The target is a putative pre-16S rRNA nuclease.

Target sequence: MAEAGQRLILAFDYGTRRIGVAVGNEMLRSARELTPLTARDGIPDWNVVSRLLNEWQPDLLVVGLPLNMDGSESDMSTRARKFGNRLHGRFGKPCEMVDERGTTREAKLIAREAGHKGNYRQDSVDGIAAILILEGWFAHQEGLPGGRLSL

Starting binder sequence: SPKEDFMLTVVMAFLRMLKEGLTNLTAKEKNELVEEVEKEVTEENKAELIEQARKEMEEYSKQ

The two are predicted to dock like this:
């Protein structure tokens, strides 16, 4: 087994009212949900975000990018991209966007449907969505030449 | 700190996979293994587990 990356990664499922959060690691490529952030018109309390980053000291931030199926920007993908830029600008952490099209989008829809039927609490649905984004990032790294997405 | 606690459980889970020959775990199975390992850590044993994990990782890296 080659030397494993040791980076700790925070992943975000951006939304205008709630932002799902997960933490993961490159060693196992495992992830765990964290408490979602509350947002008001797409803007979280940046003091809360600062405390989150200070507690976890992530090496990389990852934000889901909900593009339209044809690859064009949606209103939400534009907002998510702005959120990622603000994370980088405010905190100096590397931040990558994750194209959600494909299995990530499908899995998020399934999780939301399960939450709608009462199978999961809403906070768990937000956390599951963030985990799925991070797992999508892991999978994409494995599938690309050189193993990385570009912003 | 939450980072240190999380990484301890990740390292312990990794070492367990190596020792037990667990291969081809799904993402869900890896996440569940980390959670199982987390339950094994107590305030009483944490310092001991950290040192054991450090020693075992050092041995692994020499291979």
């Amino acid at each position: 087994m080659a030397e494993a990356g040791q980076r700790l990664i925070l992943a975000f499922d951006y939304g205008t009212r709630r932002i799902g959060v997960a933490v993961g690691n490159e060693m196992l490529r495992s992830a765990r949900e964290l408490t979602p952030l509350t947002a008001r018109d797409g803007i979280p309390d940046w003091n809360v975000v600062s405390r989150l980053l200070n507690e976890w000291q992530p090496d990389l931030l990852v934000v889901g990018l909900p593009l339209n199926m044809d690859g064009s920007e949606s209103d939400m993908s534009t907002r998510a991209r702005k959120f990622g830029n603000r994370l980088h600008g405010r905190f100096g952490k590397p931040c990558e966007m994750v194209d959600e099209r494909g299995t990530t989008r499908e899995a998020k829809l399934i999780a939301r449907e399960a939450g709608h039927k009462g199978n999961y609490r809403q906070d768990s649905v937000d956390g599951i969505a963030a985990i799925l984004i991070l797992e999508g990032w892991f999978a994409h790294q494995e599938g690309l030449p050189g193993g990385r997405l570009s912003l | 700190s939450p980072k240190e606690d999380f990484m301890l459980t990740v390292v312990m889970a990794f070492l367990r996979m190596l020792k037990e020959g667990l291969t081809n775990l799904t993402a869900k199975e890896k996440n569940e293994l980390v959670e199982e390992v987390e339950k094994e850590v107590t305030e009483e044993n944490k310092a001991e587990l950290i040192e054991q994990a450090r020693k075992e990782m050092e041995e692994y890296s020499k291979q």

All structures and binding changes described here are computed by a model, not measured.

Relative to the starting binder, p.Met7Gly/p.Ala27Glu/p.Lys30Arg is predicted to be severely damaging. Binder Met7 originally rests against target Leu8, Ala27 meets target Glu135, and Lys30 hydrogen-bonds to the backbone of target Leu28. Glycine removes a hydrophobic side chain and glutamate may bring like charges together, but the mutant cannot be placed reliably on the target, so both explanations are conjecture.

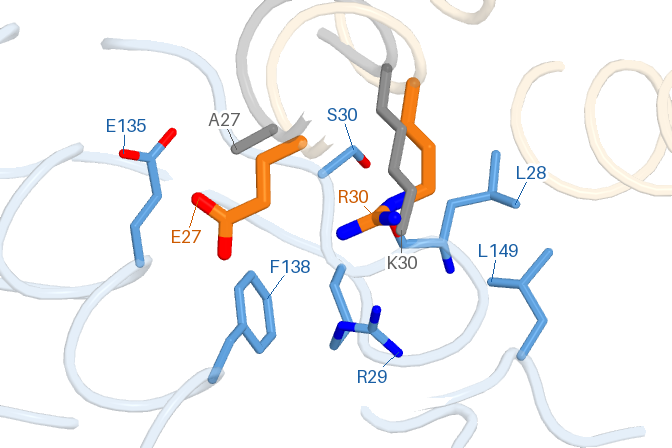
Binder p.Lys30Arg and p.Ala27Glu near target Leu28, Arg29, Ser30 and Glu135, with old side chains in gray, new ones in orange and target residues in blue. Each close-up shows one of several predicted models, with close polar atoms joined by dashes; a bond that most other predictions lack is treated as absent in the text.

The replacement p.Val10Gln, in the first helix, is predicted to be advantageous. Valine touches target Asn25, Met27 and Leu28; glutamine keeps Asn25 and Leu28. Elsewhere, binder Lys3 gains contact with target Gln57, while binder Asn31 loses a hydrogen bond to the backbone of target Ala31. An amide may suit this partly polar site, although the contacts do not clearly explain the gain. This mutant becomes the best design so far.

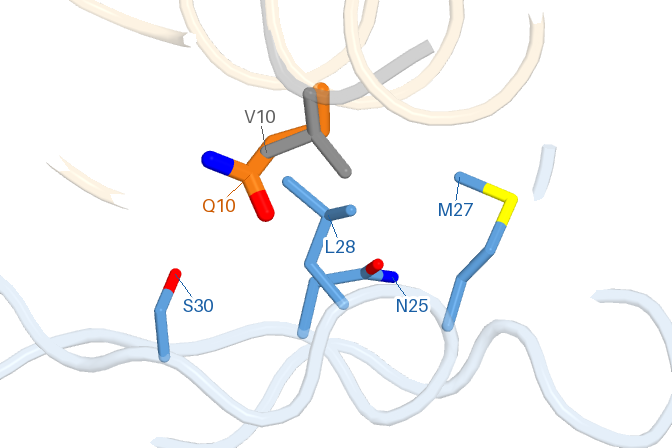
Binder p.Val10Gln among target Asn25, Met27, Leu28 and Ser30.

On that background, p.Pro2Ile is predicted to be damaging. Both side chains lie against target Glu55 and Trp56 at the start of the first helix, and binder Lys3 even gains a salt bridge to target Asp59. The contacts leave the loss unexplained, and proline stays.

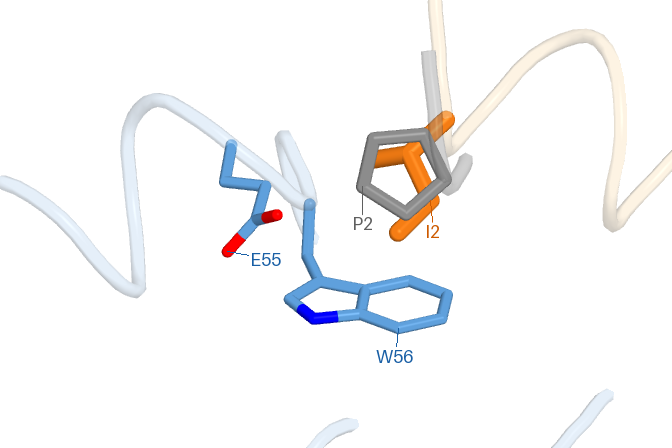
Binder p.Pro2Ile beside target Glu55 and Trp56.

The mutant p.Phe6Leu/p.Lys30Arg/p.Glu38Asp is predicted to be strongly damaging. In the best design so far, Phe6 nestles among target Leu8, Val23, Gly24, Arg32 and Trp56, and Glu38 pairs with target Arg32. Shorter side chains might underfill the hydrophobic site and strain the salt bridge, but no dependable bound structure emerges to show this.

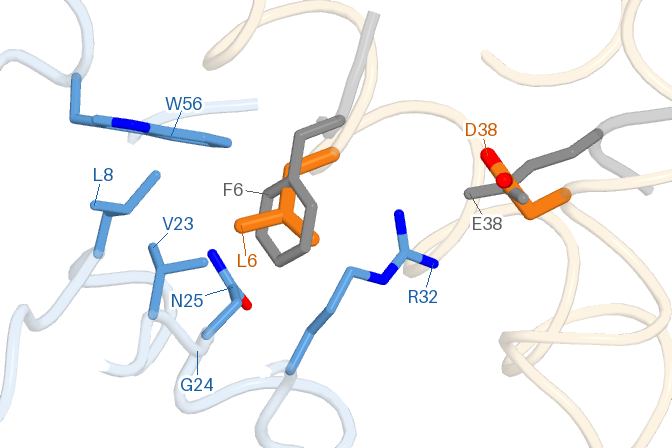
Binder p.Phe6Leu and p.Glu38Asp with target Leu8, Val23, Gly24, Arg32 and Trp56.

A damaging effect is predicted for p.Val11Leu. From the first helix, valine reaches both Met1 and Met27 of the target, whereas leucine keeps only Met27. The compact, beta-branched shape seems to fit better than the longer one, and valine is retained.

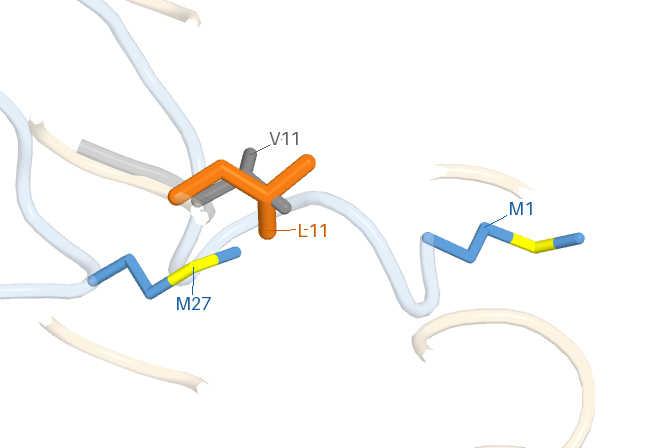
Binder p.Val11Leu beside target Met1 and Met27.

In the second helix, p.Lys30Ser is predicted to be damaging. Serine preserves the contact and backbone hydrogen bond with target Leu28 but no longer touches target Ser30. Binder Gln10 gains a hydrogen bond to that residue, while binder Met7 loses target Asn25. Lysine's long aliphatic stem probably supplies packing that a hydrogen bond does not replace.

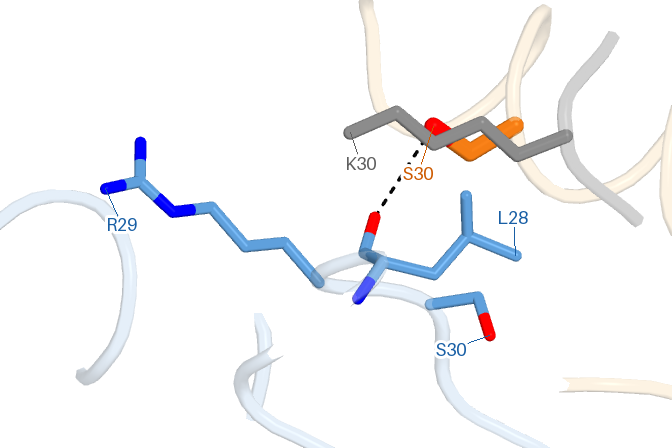
Binder p.Lys30Ser next to target Leu28, Arg29 and Ser30.

Together, p.Met7Gln/p.Gln10Lys/p.Phe14Trp are predicted to be highly damaging. The original first-helix residues cover target Leu8, Asn25, Met27 and Leu28. Added polarity, charge or bulk could each disturb this largely hydrophobic surface, but the mutant's placement is too uncertain to single out a cause.

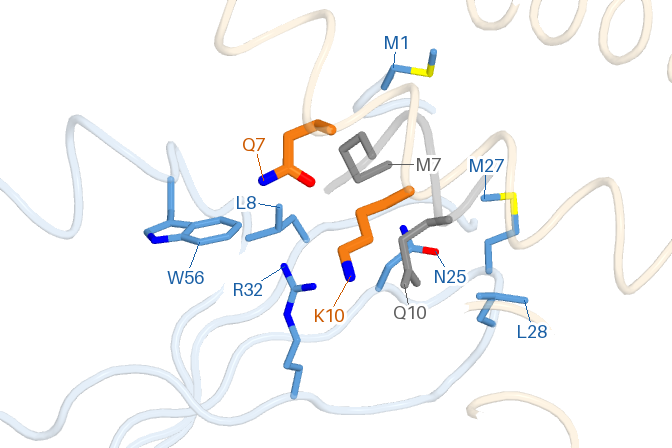
Binder p.Met7Gln and p.Gln10Lys, overlaid on the earlier design's pose, near target Leu8, Asn25, Met27 and Leu28.

For p.Lys3Phe/p.Val11Ile/p.Glu38Arg, the predicted effect is severely damaging. Binder Lys3 normally lies along target Leu8, Trp56 and Gln57 and hydrogen-bonds to the Gln57 backbone, which a phenyl ring cannot do. Arginine at binder position 38 would also turn a partner of target Arg32 into a like charge. Both are inferences, since the model finds no convincing complex.

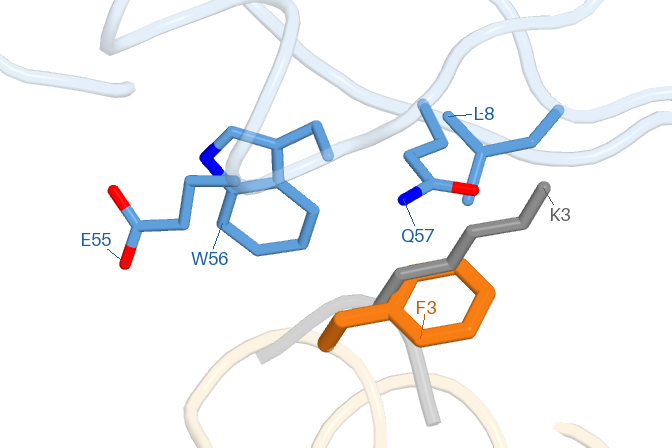
Binder p.Lys3Phe with target Leu8, Glu55, Trp56 and Gln57.

The combination p.Pro2Ile/p.Ala27Ser/p.Glu35Asp/p.Val37Ala is predicted to be advantageous. Where alanine only grazes target Glu135, binder Ser27 hydrogen-bonds to it and to the backbone of target Ala31, and touches target Ser30. Binder Asp35 makes a salt bridge to target Arg32 that the glutamate lacked. Ile2 keeps proline's partners, and position 37 stays off the interface. Binder Lys3, Ala13 and Asn31 also gain links to target Asp59, Leu28 and Ala31, respectively. Since p.Pro2Ile alone is unfavorable, the new polar bonds of the second helix are a plausible source of the gain, though neither replacement making them is tested alone. All four are carried forward in the best design so far.

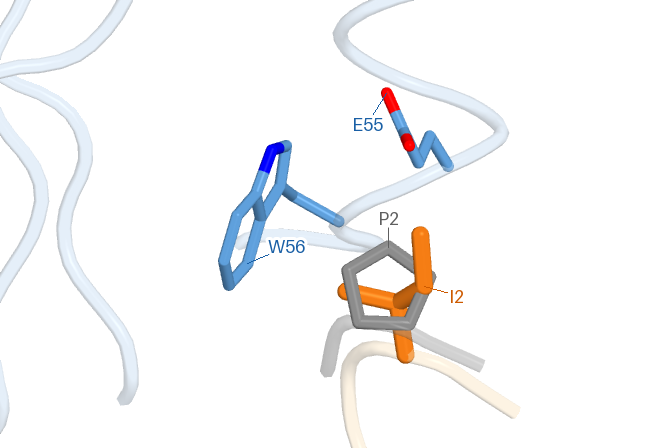
Binder p.Pro2Ile against target Glu55 and Trp56.

The mutant p.Lys3His/p.Phe6Tyr/p.Met57His/p.Ser61Glu is predicted to be tolerated, with binding essentially unchanged. Binder His3 gives up target Leu8 and the Asp59 salt bridge, and bonds to the backbone of target Trp56 instead of Gln57. Binder Tyr6 keeps the ring's contacts and adds a hydrogen bond to the backbone of target Asn25. In the third helix, His57 bonds to target Gln6 and Glu61 skims the target's N-terminal segment. Gains and losses may cancel, and the mutant is not adopted.

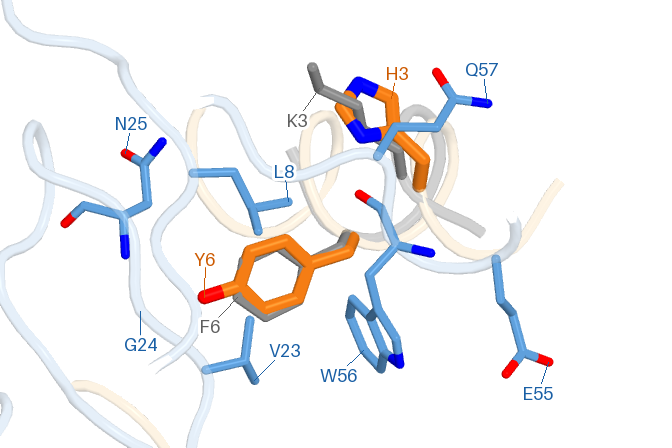
Binder p.Phe6Tyr and p.Lys3His among target Leu8, Val23, Asn25, Trp56 and Gln57.

With p.Phe14Leu/p.Met17His/p.Ser27Gly/p.Val34Gln, the change is predicted to be strongly damaging. Glycine removes the hydroxyl of binder Ser27, a residue bonded to target Ala31 and Glu135, and may loosen the helix. The other replacements shrink or make more polar the side chains near target Met27 and Leu28. Without a trustworthy bound arrangement, their effects on contacts are unknown.

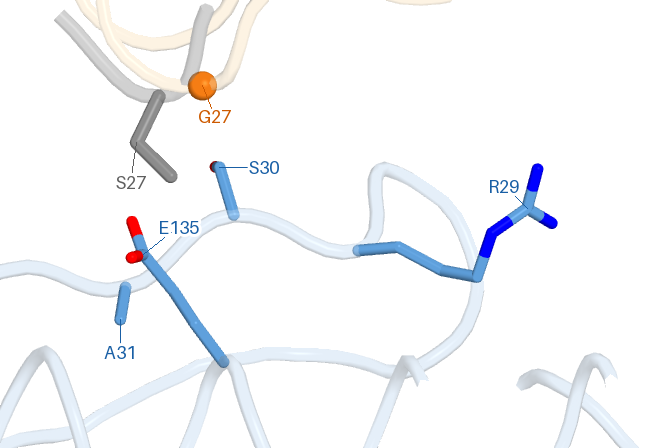
Binder p.Ser27Gly near target Arg29, Ser30, Ala31 and Glu135.

Introducing p.Ile2Leu/p.Lys3Pro/p.Val34Ile is predicted to be very damaging. Binder Leu2 loses target Glu55, and Pro3, although touching target Glu55 and Trp56, forfeits lysine's links to Leu8, Gln57 and Asp59. Binder Met7 also leaves target Leu8. Closer contact of Ile34 with target Leu28 and Arg32 apparently cannot offset a weakened anchor at the start of the first helix.

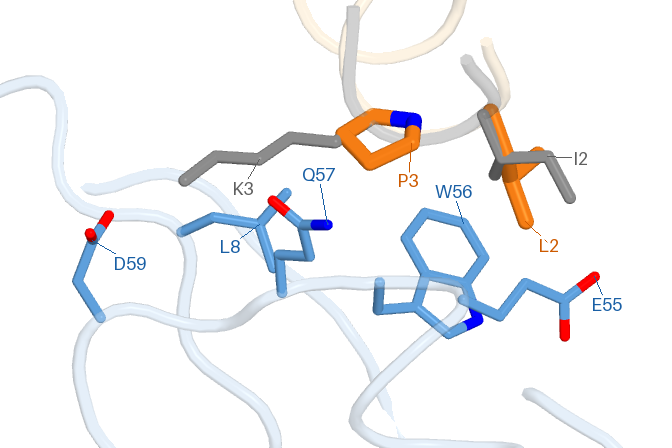
Binder p.Lys3Pro and p.Ile2Leu with target Leu8, Glu55, Trp56, Gln57 and Asp59.

The replacements p.Phe14Tyr/p.Lys30Phe/p.Asn31Lys/p.Glu58Ile are predicted to be severely damaging. The binder shifts, with Tyr14 meeting target Leu28 instead of Met27, Phe30 lying against target Leu149, and Lys31 merely brushing target Arg32. Position 58 remains out of contact. The hydrogen bonds from binder Lys30 and Asn31 to the target's Leu28–Arg32 loop disappear, suggesting that they help hold the binder in register.

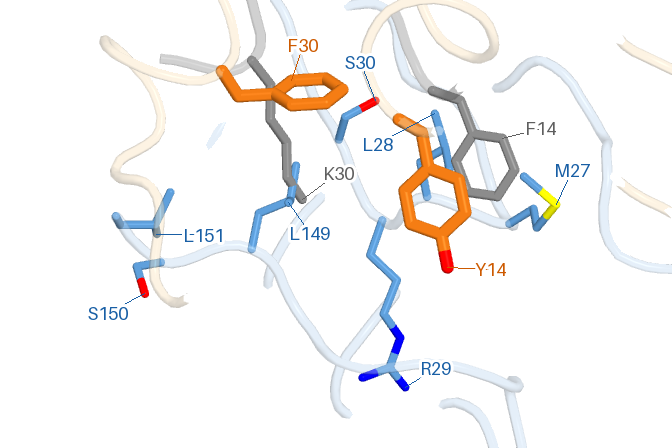
Binder p.Lys30Phe and p.Phe14Tyr near target Met27, Leu28, Ser30 and Leu149.

The mutant p.Lys3Arg/p.Ala13Gly/p.Glu20Leu is predicted to be advantageous. Arginine keeps the contact with target Leu8, the Gln57 backbone hydrogen bond and the Asp59 salt bridge, though it no longer lies against Trp56 and Gln57. Binder Gly13 loses target Leu28, but Phe14 and Met17 now close on it, perhaps because removing a methyl group makes room. Position 20 has no lasting contact before or after. The contributions cannot be separated, and all three replacements enter the best design so far.

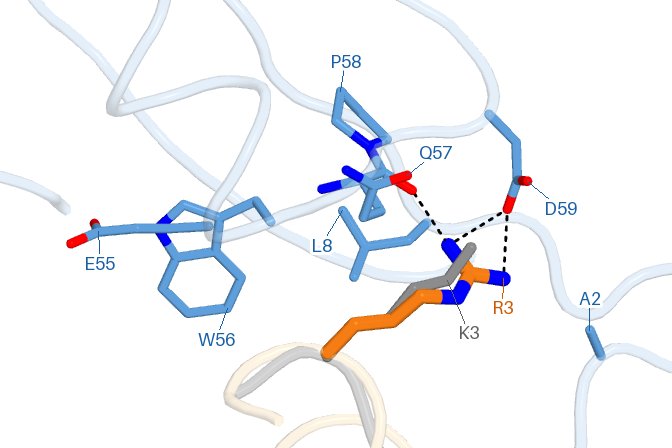
Binder p.Lys3Arg among target Leu8, Trp56, Gln57 and Asp59.

In combination, p.Ile2Met/p.Leu8Ile/p.Lys30Arg/p.Met57Leu are predicted to be highly damaging. Binder positions 2 and 57 keep their partners, and position 8 loses only a faint touch on target Met1. Binder Arg30, however, loses target Ser30 and the backbone bond to target Arg29, whose positive charge lies close to its own. Binder Ser27 also lets go of target Ser30 and Ala31. Disruption along this loop is the likeliest explanation.

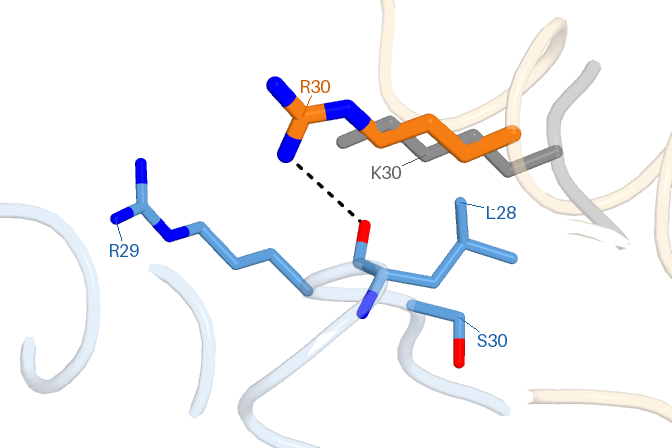
Binder p.Lys30Arg beside target Leu28, Arg29 and Ser30.

The effect of p.Val11Leu/p.Met17Trp/p.Ile50Val is predicted to be strongly damaging. Binder Leu11 again loses target Met1, as does the marginal contact at position 50, while Trp17 keeps target Leu28. Binder Met57 leaves target Met27, and Lys30 loses its bond to the target Arg29 backbone. Leucine probably contributes, given its effect alone, but may not account for the whole loss.

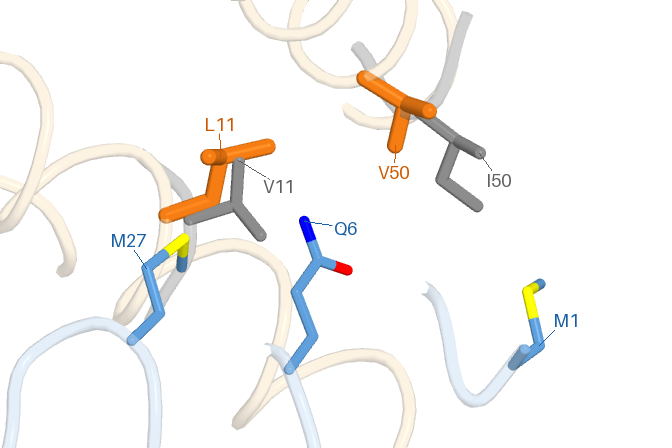
Binder p.Val11Leu and p.Ile50Val with target Met1, Gln6 and Met27.

The mutant p.Arg3Lys/p.Gln10Ile/p.Val34Ala/p.Asp35Glu is predicted to be damaging. Binder Ile10 adds target Met27 and Leu28, and Glu35 still pairs with target Arg32, but Lys3 lacks the bridge to target Asp59 and Ala34 no longer reaches Arg32. Binder Met7 and Phe14 lose target Leu8 and Leu28, respectively. Extra hydrophobic contact at one position seems not to repay these scattered losses.

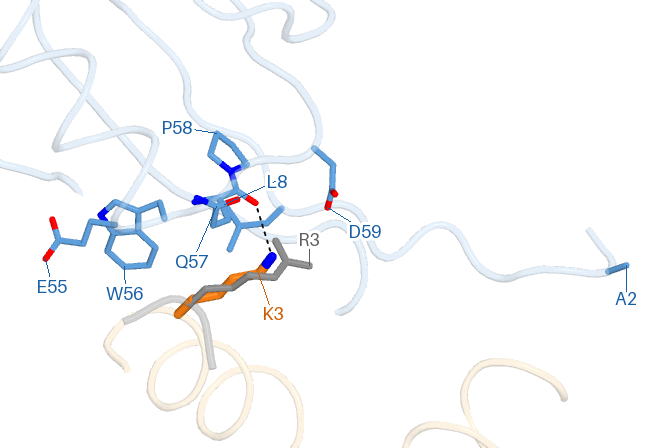
Binder p.Arg3Lys near target Leu8, Trp56, Gln57 and Asp59.

On its own, p.Met7Arg is predicted to be severely damaging. Methionine fits against target Gln6, Leu8 and Asn25, whereas arginine holds no steady contact, and binder Lys30 loses its bond to the target Arg29 backbone. This isolates position 7 as important, probably because the site suits a flexible nonpolar chain and offers little compensation for burying a charge.

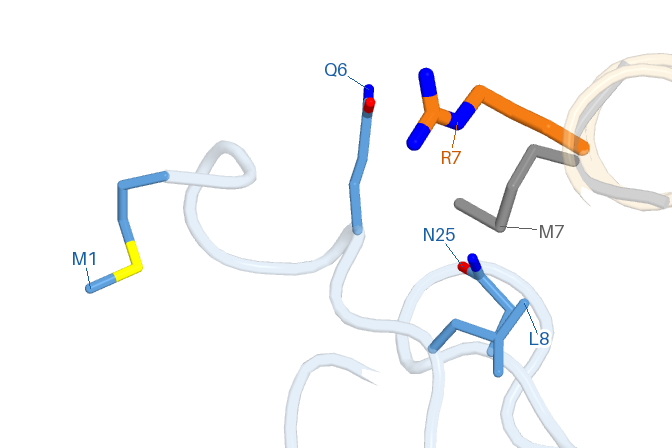
Binder p.Met7Arg with target Met1, Gln6, Leu8 and Asn25.

The set p.Phe6Leu/p.Met7Pro/p.Asp35Glu/p.Ala53Tyr is predicted to be highly damaging. It alters binder Phe6 and Met7, which both cover target Leu8, and puts proline inside a helix, where it may distort the backbone. It also lengthens the partner of target Arg32 and adds bulk near target Met1. No reliable complex is obtained, so the cause remains open.

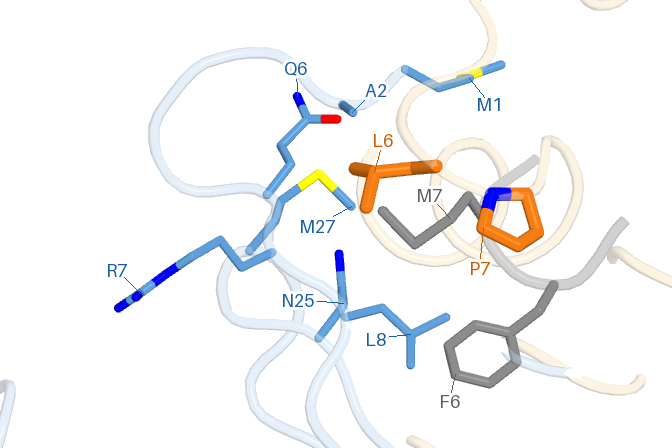
Binder p.Phe6Leu and p.Met7Pro, overlaid on the earlier design's pose, near target Gln6, Leu8, Asn25 and Met27.

The best design overall is p.Pro2Ile/p.Lys3Arg/p.Val10Gln/p.Ala13Gly/p.Glu20Leu/p.Ala27Ser/p.Glu35Asp/p.Val37Ala. It has a confidently modelled interface and is predicted to bind far better than the starting binder.

Final sequence: SIREDFMLTQVMGFLRMLKLGLTNLTSKEKNELVDEAEKEVTEENKAELIEQARKEMEEYSKQ

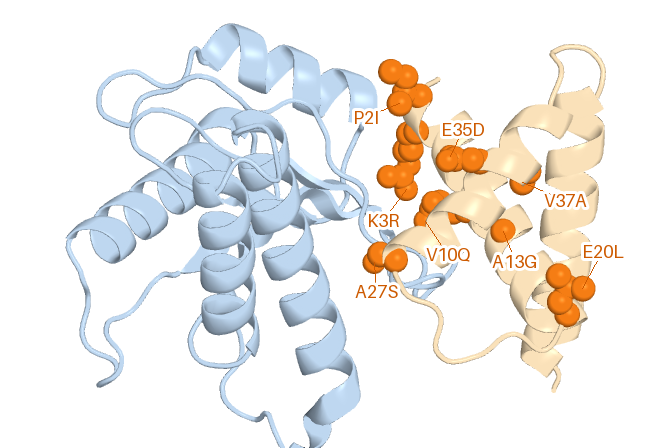
The whole final complex, with the target in pale blue, the binder in pale orange and side chains that differ from the start as orange spheres.

The predictions favor a binder whose first helix presents a mostly hydrophobic face: an aromatic ring at position 6 against target Leu8, Val23, Gly24 and Trp56, methionine at 7, compact valine at 11, and Phe14 and Met17 over the target's Met27–Leu28 patch, joined by Met57 from the third helix. Glutamine is preferred to valine at 10, beside target Asn25. Position 2 covers target Glu55 and Trp56, and position 3 suits a long cationic side chain that reaches target Asp59 and the Gln57 backbone.

On the second helix, they favor polar recognition of the target's Leu28–Arg32 loop: serine at 27, which also reaches target Glu135, lysine at 30, asparagine at 31, and an acid at 35 facing target Arg32. Single replacements argue against arginine at 7, leucine at 11 and serine at 30, and isoleucine at 2 succeeds only in company. With less certainty, combined replacements argue against proline at 3 or 7, leucine at 6, glycine or glutamate at 27, and arginine or phenylalanine at 30.